User: A glutamate stands out among the lysines and arginine of a site on this bacterial addiction module toxin of the RelE/StbE family.

Target: MPWGVKLKTGAAKAINKLDKPVRDRIKTFLAQLAEQDNPRINGKALQGKLSAYWRYRVGDYRLICQIQDDELIVLVVELGHRKDVYRDKH

Starting nanobody, numbered sequentially: QVQLVETGGGLVQTGGSLRLSCKASGRTSSINTMGWFRQAPGKERDFVAKISWRSGSTTYADSVKGRFTISRDNASNMVYLLMNNLKPEDTAVYYCAAAPFSTDDDYFPVLYHYWGQGTQVTVSS

How are replacements judged?

Expert: Each candidate is compared with the incumbent, the best design so far. All structures and binding outcomes are computed, not measured.

User: In the binder's CDR3, Ser102 pairs backbones with target Val5 and Leu7, and Tyr112's backbone hydrogen-bonds to target Lys27. Is the effect of p.Ser102Arg/p.Tyr112Lys on affinity positive, negative, or null?

Expert: Strongly negative, as predicted. No reliable pose emerges, so any reason is tentative: arginine may crowd the strand pairing, and both positive charges may suit this basic surface poorly.

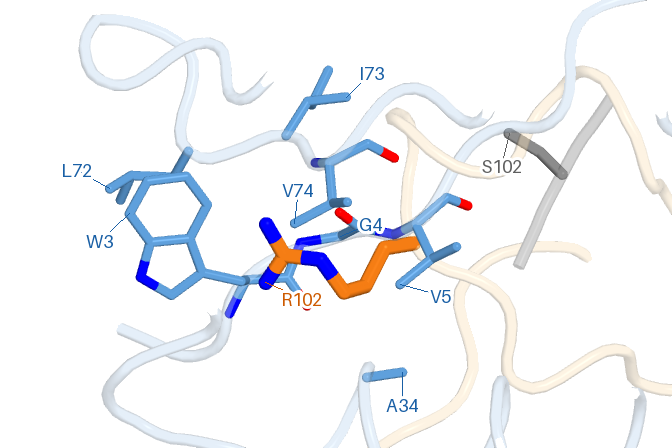
Overlaid on the earlier pose, p.Ser102Arg appears near target Gly4, Val5 and Ile73, with the old side chain gray, the new orange and the target blue. Only one of the repeated predictions is pictured each time, with dashes for its possible hydrogen bonds; only those that persist from model to model count as bonds in the text.

User: Binder Ser29 and Ser30 graze target Pro2 and Glu35, respectively. Binder Phe101 rests on target Val5, Leu7 and Leu30, and binder Val110 contacts target Asn16, Arg23 and Lys27. With p.Ser29Ala/p.Ser30Asp/p.Phe101Tyr/p.Val110Leu, would the complex be more or less stable?

Expert: Less stable, by prediction, and the pose is uncertain. Aspartate might repel Glu35, or tyrosine might bury a hydroxyl among hydrocarbons, but neither is tested alone.

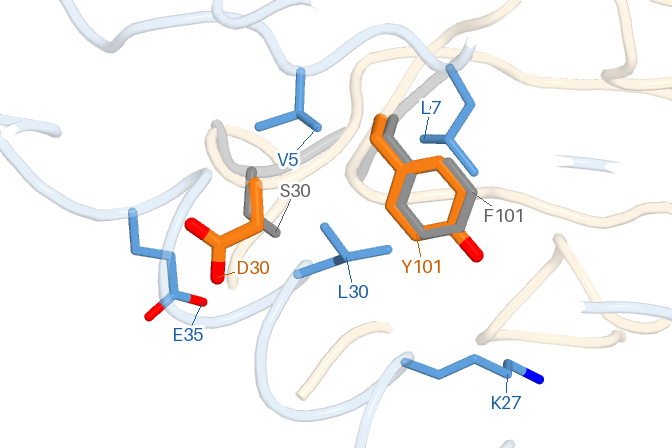
Overlaid on the earlier pose, p.Phe101Tyr and p.Ser30Asp appear with target Val5, Leu7, Leu30 and Glu35.

User: Does p.Ser29Phe/p.Tyr112Ile, at the binder positions grazing target Pro2 and bonding to target Lys27, improve recognition?

Expert: Yes, predicted recognition improves, and this becomes the incumbent. Phe29 only brushes target Glu35, and Ile112 keeps the backbone bond, so the contacts leave the gain unexplained.

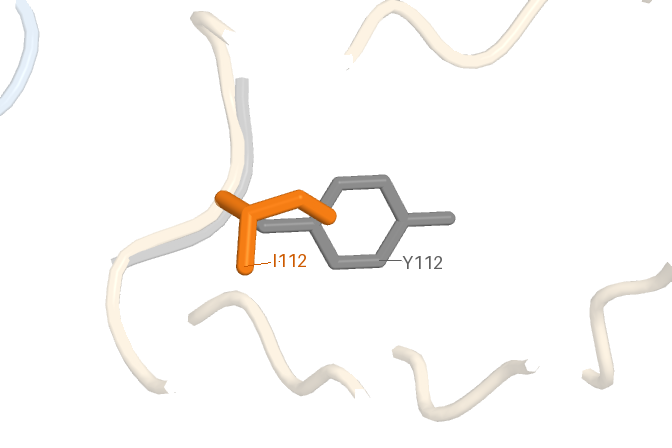
The replacement p.Tyr112Ile is shown, with no target residue near enough to draw.

User: Binder Arg54, in CDR2, hydrogen-bonds to the backbone of target Pro2 and Glu71 and lies against Gly4. Is the p.Arg54Pro variant predicted to bind more strongly?

Expert: No, it appears to bind more weakly. Proline makes no lasting target contact, probably because it lacks arginine's reach and hydrogen-bond donors.

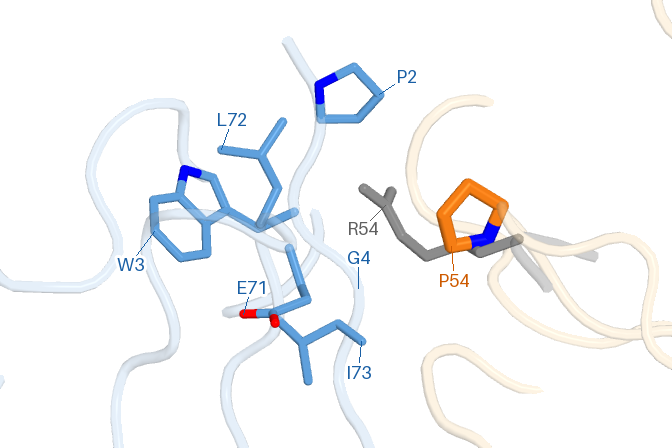
Here p.Arg54Pro appears with target Pro2, Gly4 and Glu71.

User: What consequence does p.Ser102Asn have, where the binder pairs with target Val5 and Leu7?

Expert: Predicted binding becomes weaker. The backbone pairing survives, but binder Arg54 loses its packing on target Gly4. Even a modestly larger side chain may shift the fit along this strand.

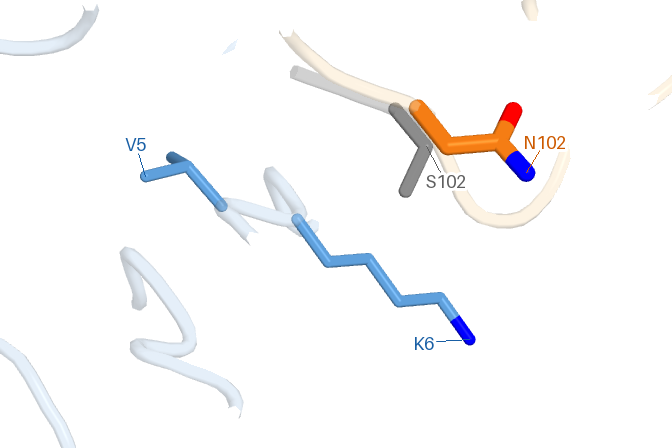
Target Val5 and Lys6 are drawn beside p.Ser102Asn.

User: Binder Val110 touches target Asn16 and Arg23, and its backbone bonds to Lys27. Is the effect of p.Val110Glu positive, negative, or null?

Expert: Positive for predicted affinity, making this the incumbent. Glu110 gives up Asn16 but keeps the Arg23 contact and the Lys27 bond. Its negative charge plausibly complements those basic neighbours, although no salt bridge appears.

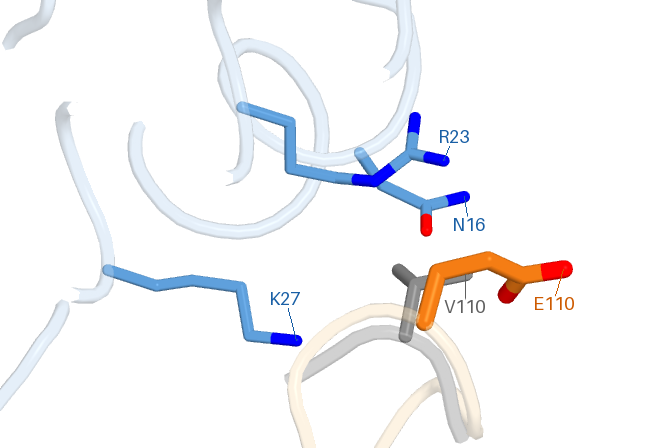
The view shows p.Val110Glu with target Asn16, Arg23 and Lys27.

User: Binder Ser102 pairs with the target strand, while binder Phe108 lies against target Lys13 and Asn16. Would p.Ser102Leu/p.Phe108His make the complex more or less stable?

Expert: Much less stable in the model. Leu102 keeps the pairing and meets target Lys6, His108 touches only Asn16, and binder Asn32 loses target Gly4 and Val5. Bulk at 102 may disturb the fit, though His108 could share the blame.

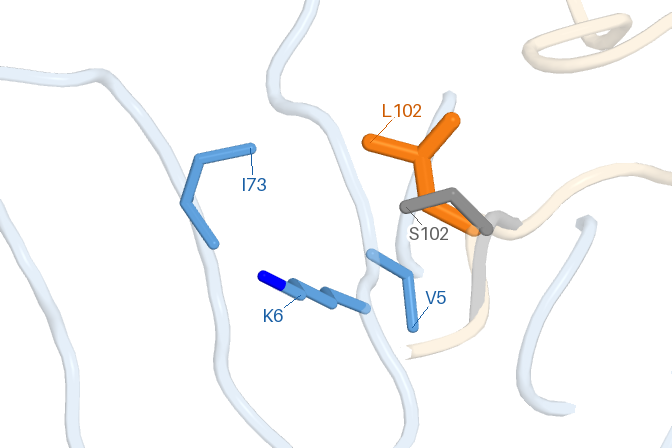
Here p.Ser102Leu appears with target Val5, Lys6 and Ile73.

User: Binder Asp104 forms a salt bridge with target Lys6. Does p.Asp104Ser confer improved recognition?

Expert: No, predicted recognition worsens. Serine merely skims the target from Lys6 to Thr9, and binder Asn32 again loses its contacts. Removing a negative charge beside a lysine is the likely cost.

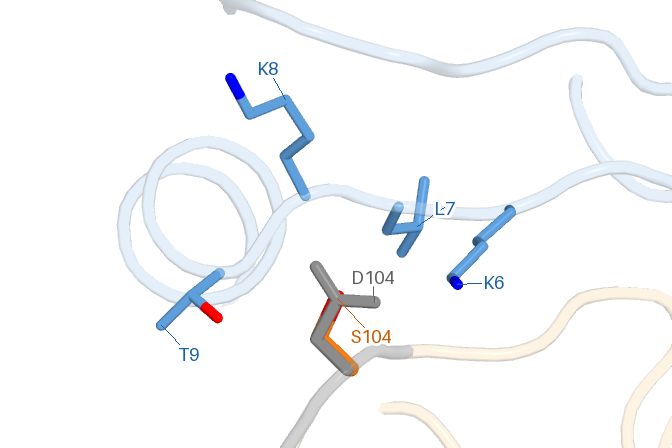
Target Lys6, Leu7, Lys8 and Thr9 accompany p.Asp104Ser.

User: Binder Arg27, in CDR1, forms a salt bridge with target Glu35. Is the p.Arg27Lys variant predicted to bind more strongly?

Expert: No, it appears comparable, and the incumbent stays. Lysine preserves the bridge, suggesting that either positive side chain serves.

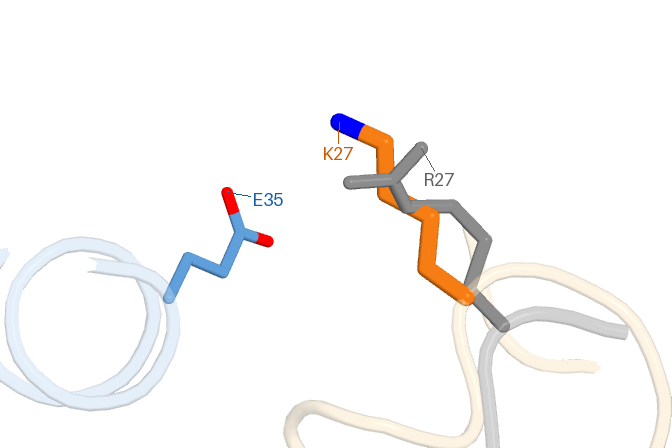
The replacement p.Arg27Lys is drawn with target Glu35.

User: Binder Asn32, also in CDR1, sits against target Gly4 and hydrogen-bonds to the Val5 backbone. What consequence does p.Asn32Ser have?

Expert: Essentially none for predicted binding, so it is not kept. Serine hardly reaches either residue, and binder Arg54 slips off Gly4. These contacts therefore seem dispensable, and losing Asn32's probably does not explain the earlier setbacks.

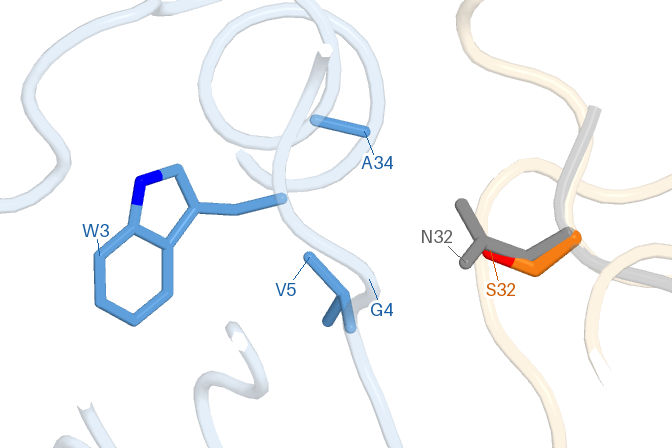
Here p.Asn32Ser appears with target Trp3, Gly4 and Val5.

User: In the binder's CDR3, Ala99 has no stable target contact, Asp105 hydrogen-bonds to target Thr9, Phe108 meets target Lys13 and Asn16, and Ile112 bonds to target Lys27. Is the effect of p.Ala99Leu/p.Asp105Leu/p.Phe108Leu/p.Ile112Trp positive, negative, or null?

Expert: Strongly positive for predicted affinity, and all four enter the incumbent. Leu105 settles on target Ala12 and Lys13, Leu108 just brushes Asn16, Trp112 keeps the backbone bond, and Leu99 makes no steady contact. Binder Asp104 now hydrogen-bonds to Thr9, and binder Gln1 and Arg27 gain contacts with Glu35, while Asn32's contacts and Arg54's bond to Pro2 disappear. The binder may seat better against the helices, but no single replacement can be credited.

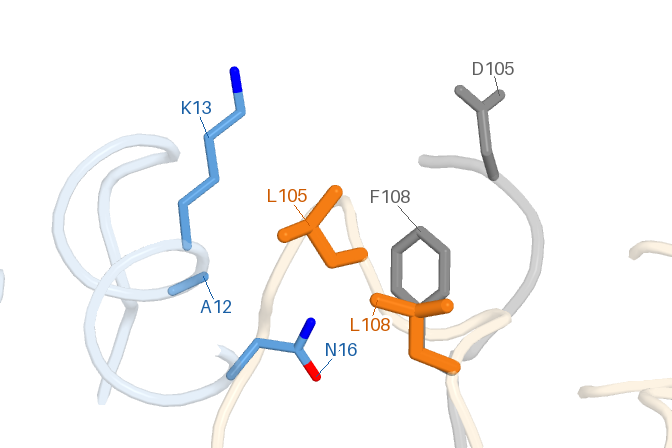
With the old binder overlaid on the new pose, p.Asp105Leu and p.Phe108Leu appear beside target Ala12, Lys13 and Asn16.

User: Binder Phe29 now rests on target Pro2 and Glu35, and binder Leu105 on target Ala12 and Lys13. Would p.Phe29Ile/p.Leu105Gln make the complex more or less stable?

Expert: About equally stable in the model, so the incumbent stands. Ile29 loses contact, while Gln105 covers the same residues plus Thr9. Binder Leu108 gains packing on Asn16, but binder Gln1 loses Glu35 and His113 loses target Ala31. Gains and losses may cancel.

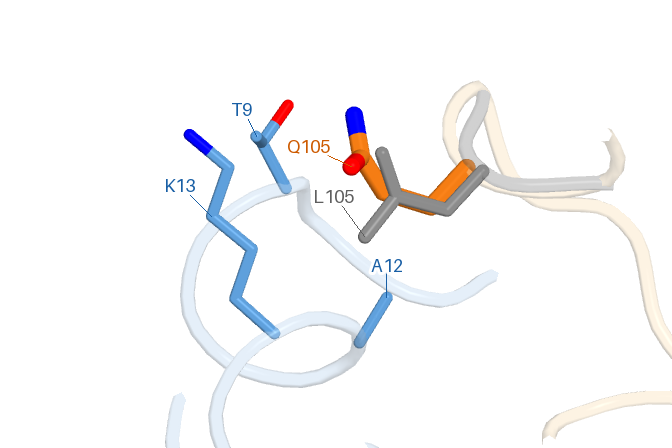
The view shows p.Leu105Gln with target Thr9, Ala12 and Lys13.

User: Binder Arg27, Phe29 and Ser30 all touch target Glu35, with Phe29 also on Pro2 and Ser30 on Ala34. Binder Leu108 grazes target Asn16. Does p.Arg27Tyr/p.Phe29Met/p.Ser30Leu/p.Leu108Val improve recognition?

Expert: No, predicted recognition worsens sharply. Binder Tyr27 and Leu30 touch Glu35, but the salt bridge and Ala34 contact are gone. Met29 retains only Pro2, Val108 still grazes Asn16, and binder His113 loses Ala31. Surrounding a carboxylate with uncharged bulk is a plausible cause, though not an isolated one.

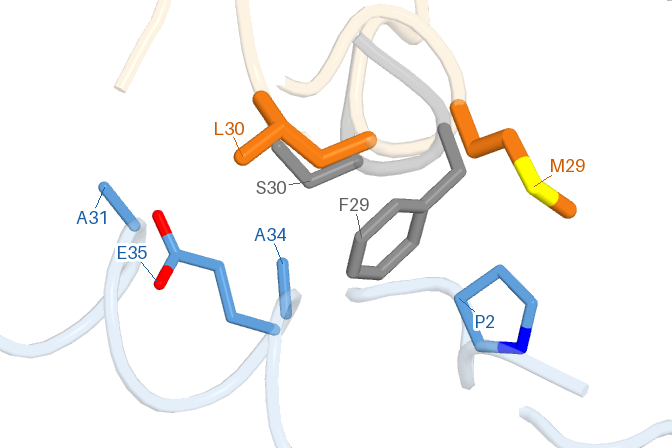
Target Pro2, Ala34 and Glu35 are drawn with p.Ser30Leu and p.Phe29Met.

User: Binder Phe29 touches target Pro2 and Glu35, Ser102 pairs with the strand, and Glu110 meets target Arg23 and Lys27. Binder His113 lies on target Lys27, Thr28 and Ala31. Is p.Phe29Ser/p.Ser102Val/p.Glu110Phe/p.His113Ala predicted to bind more strongly?

Expert: No, it appears to bind far more weakly. Ser29 and Ala113 hardly touch the target. Val102 adds Lys6, and Phe110 spreads onto target Ala12, Ile15 and Asn16. That extra packing seemingly cannot offset some combination of lost charge, crowding at 102 and lost contacts.

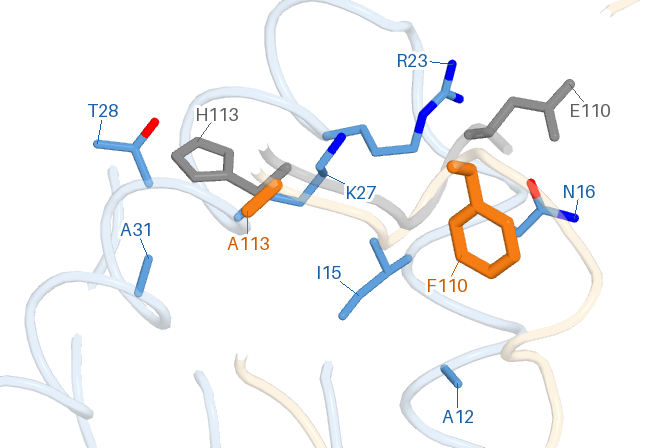
Here p.Glu110Phe and p.His113Ala appear with target Ile15, Arg23, Lys27 and Ala31.

User: What consequence does p.His113Tyr have, where the binder covers target Lys27, Thr28 and Ala31?

Expert: Predicted binding is about unchanged, and histidine stays. Tyrosine covers the same patch and adds a hydrogen bond to Thr28, which may merely replace bonds to water.

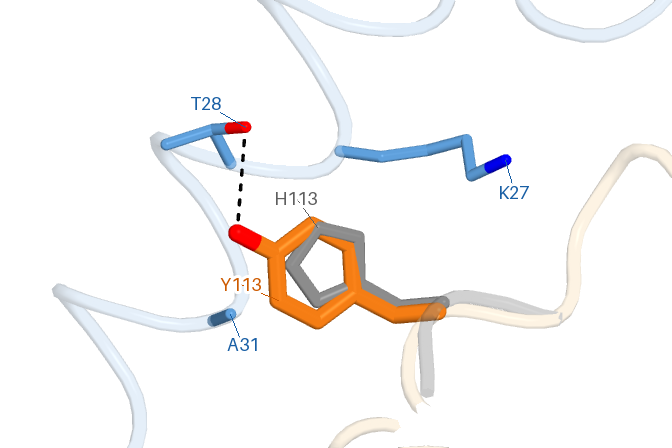
The replacement p.His113Tyr is drawn with target Lys27, Thr28 and Ala31.

User: Binder Ser102 pairs with target Val5 and Leu7, and binder Leu105 touches target Ala12 and Lys13. Is the effect of p.Ser102Phe/p.Leu105Thr positive, negative, or null?

Expert: Strongly negative for predicted affinity. Phe102 keeps the pairing and presses on target Lys6, while Thr105 loses Ala12. Either could contribute, but the result again fits a shortage of room at 102.

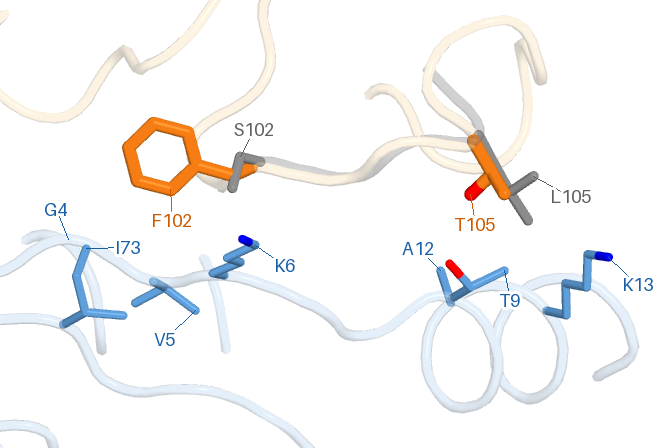
Here p.Ser102Phe and p.Leu105Thr appear with target Val5, Lys6, Ala12 and Lys13.

User: Which design is best overall?

Expert: The incumbent carrying p.Ser29Phe/p.Ala99Leu/p.Asp105Leu/p.Phe108Leu/p.Val110Glu/p.Tyr112Trp. It is predicted to bind far better than the start, with a confidently modelled interface.

Final sequence: QVQLVETGGGLVQTGGSLRLSCKASGRTFSINTMGWFRQAPGKERDFVAKISWRSGSTTYADSVKGRFTISRDNASNMVYLLMNNLKPEDTAVYYCAALPFSTDLDYLPELWHYWGQGTQVTVSS

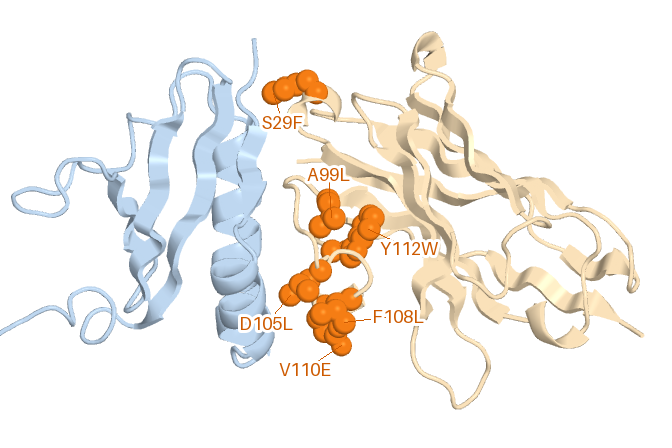
The whole final complex shows the target in pale blue, the binder in pale orange and the changed side chains as orange spheres.

User: What does this target want from a binder?

Expert: The predictions favor a CDR3 that pairs with the target strand at Val5 and Leu7 through a small serine at 102. Beside it, binder Phe101 covers the hydrophobic patch of target Val5, Leu7 and Leu30, and binder Leu111 rests on Ile15, though neither is tested alone.

They also favor complementary charges: glutamate at binder 110 near target Arg23 and Lys27, aspartate at 104 near Lys6 and Thr9, and arginine or lysine at 27 facing Glu35. Leucine or glutamine at binder 105 can cover target Ala12 and Lys13, histidine or tyrosine suits 113, and 112 bonds through its backbone with varied side chains.

They disfavor enlarging Ser102, putting proline at 54, and trading those charges for neutral residues, even where the replacement touches more of the target.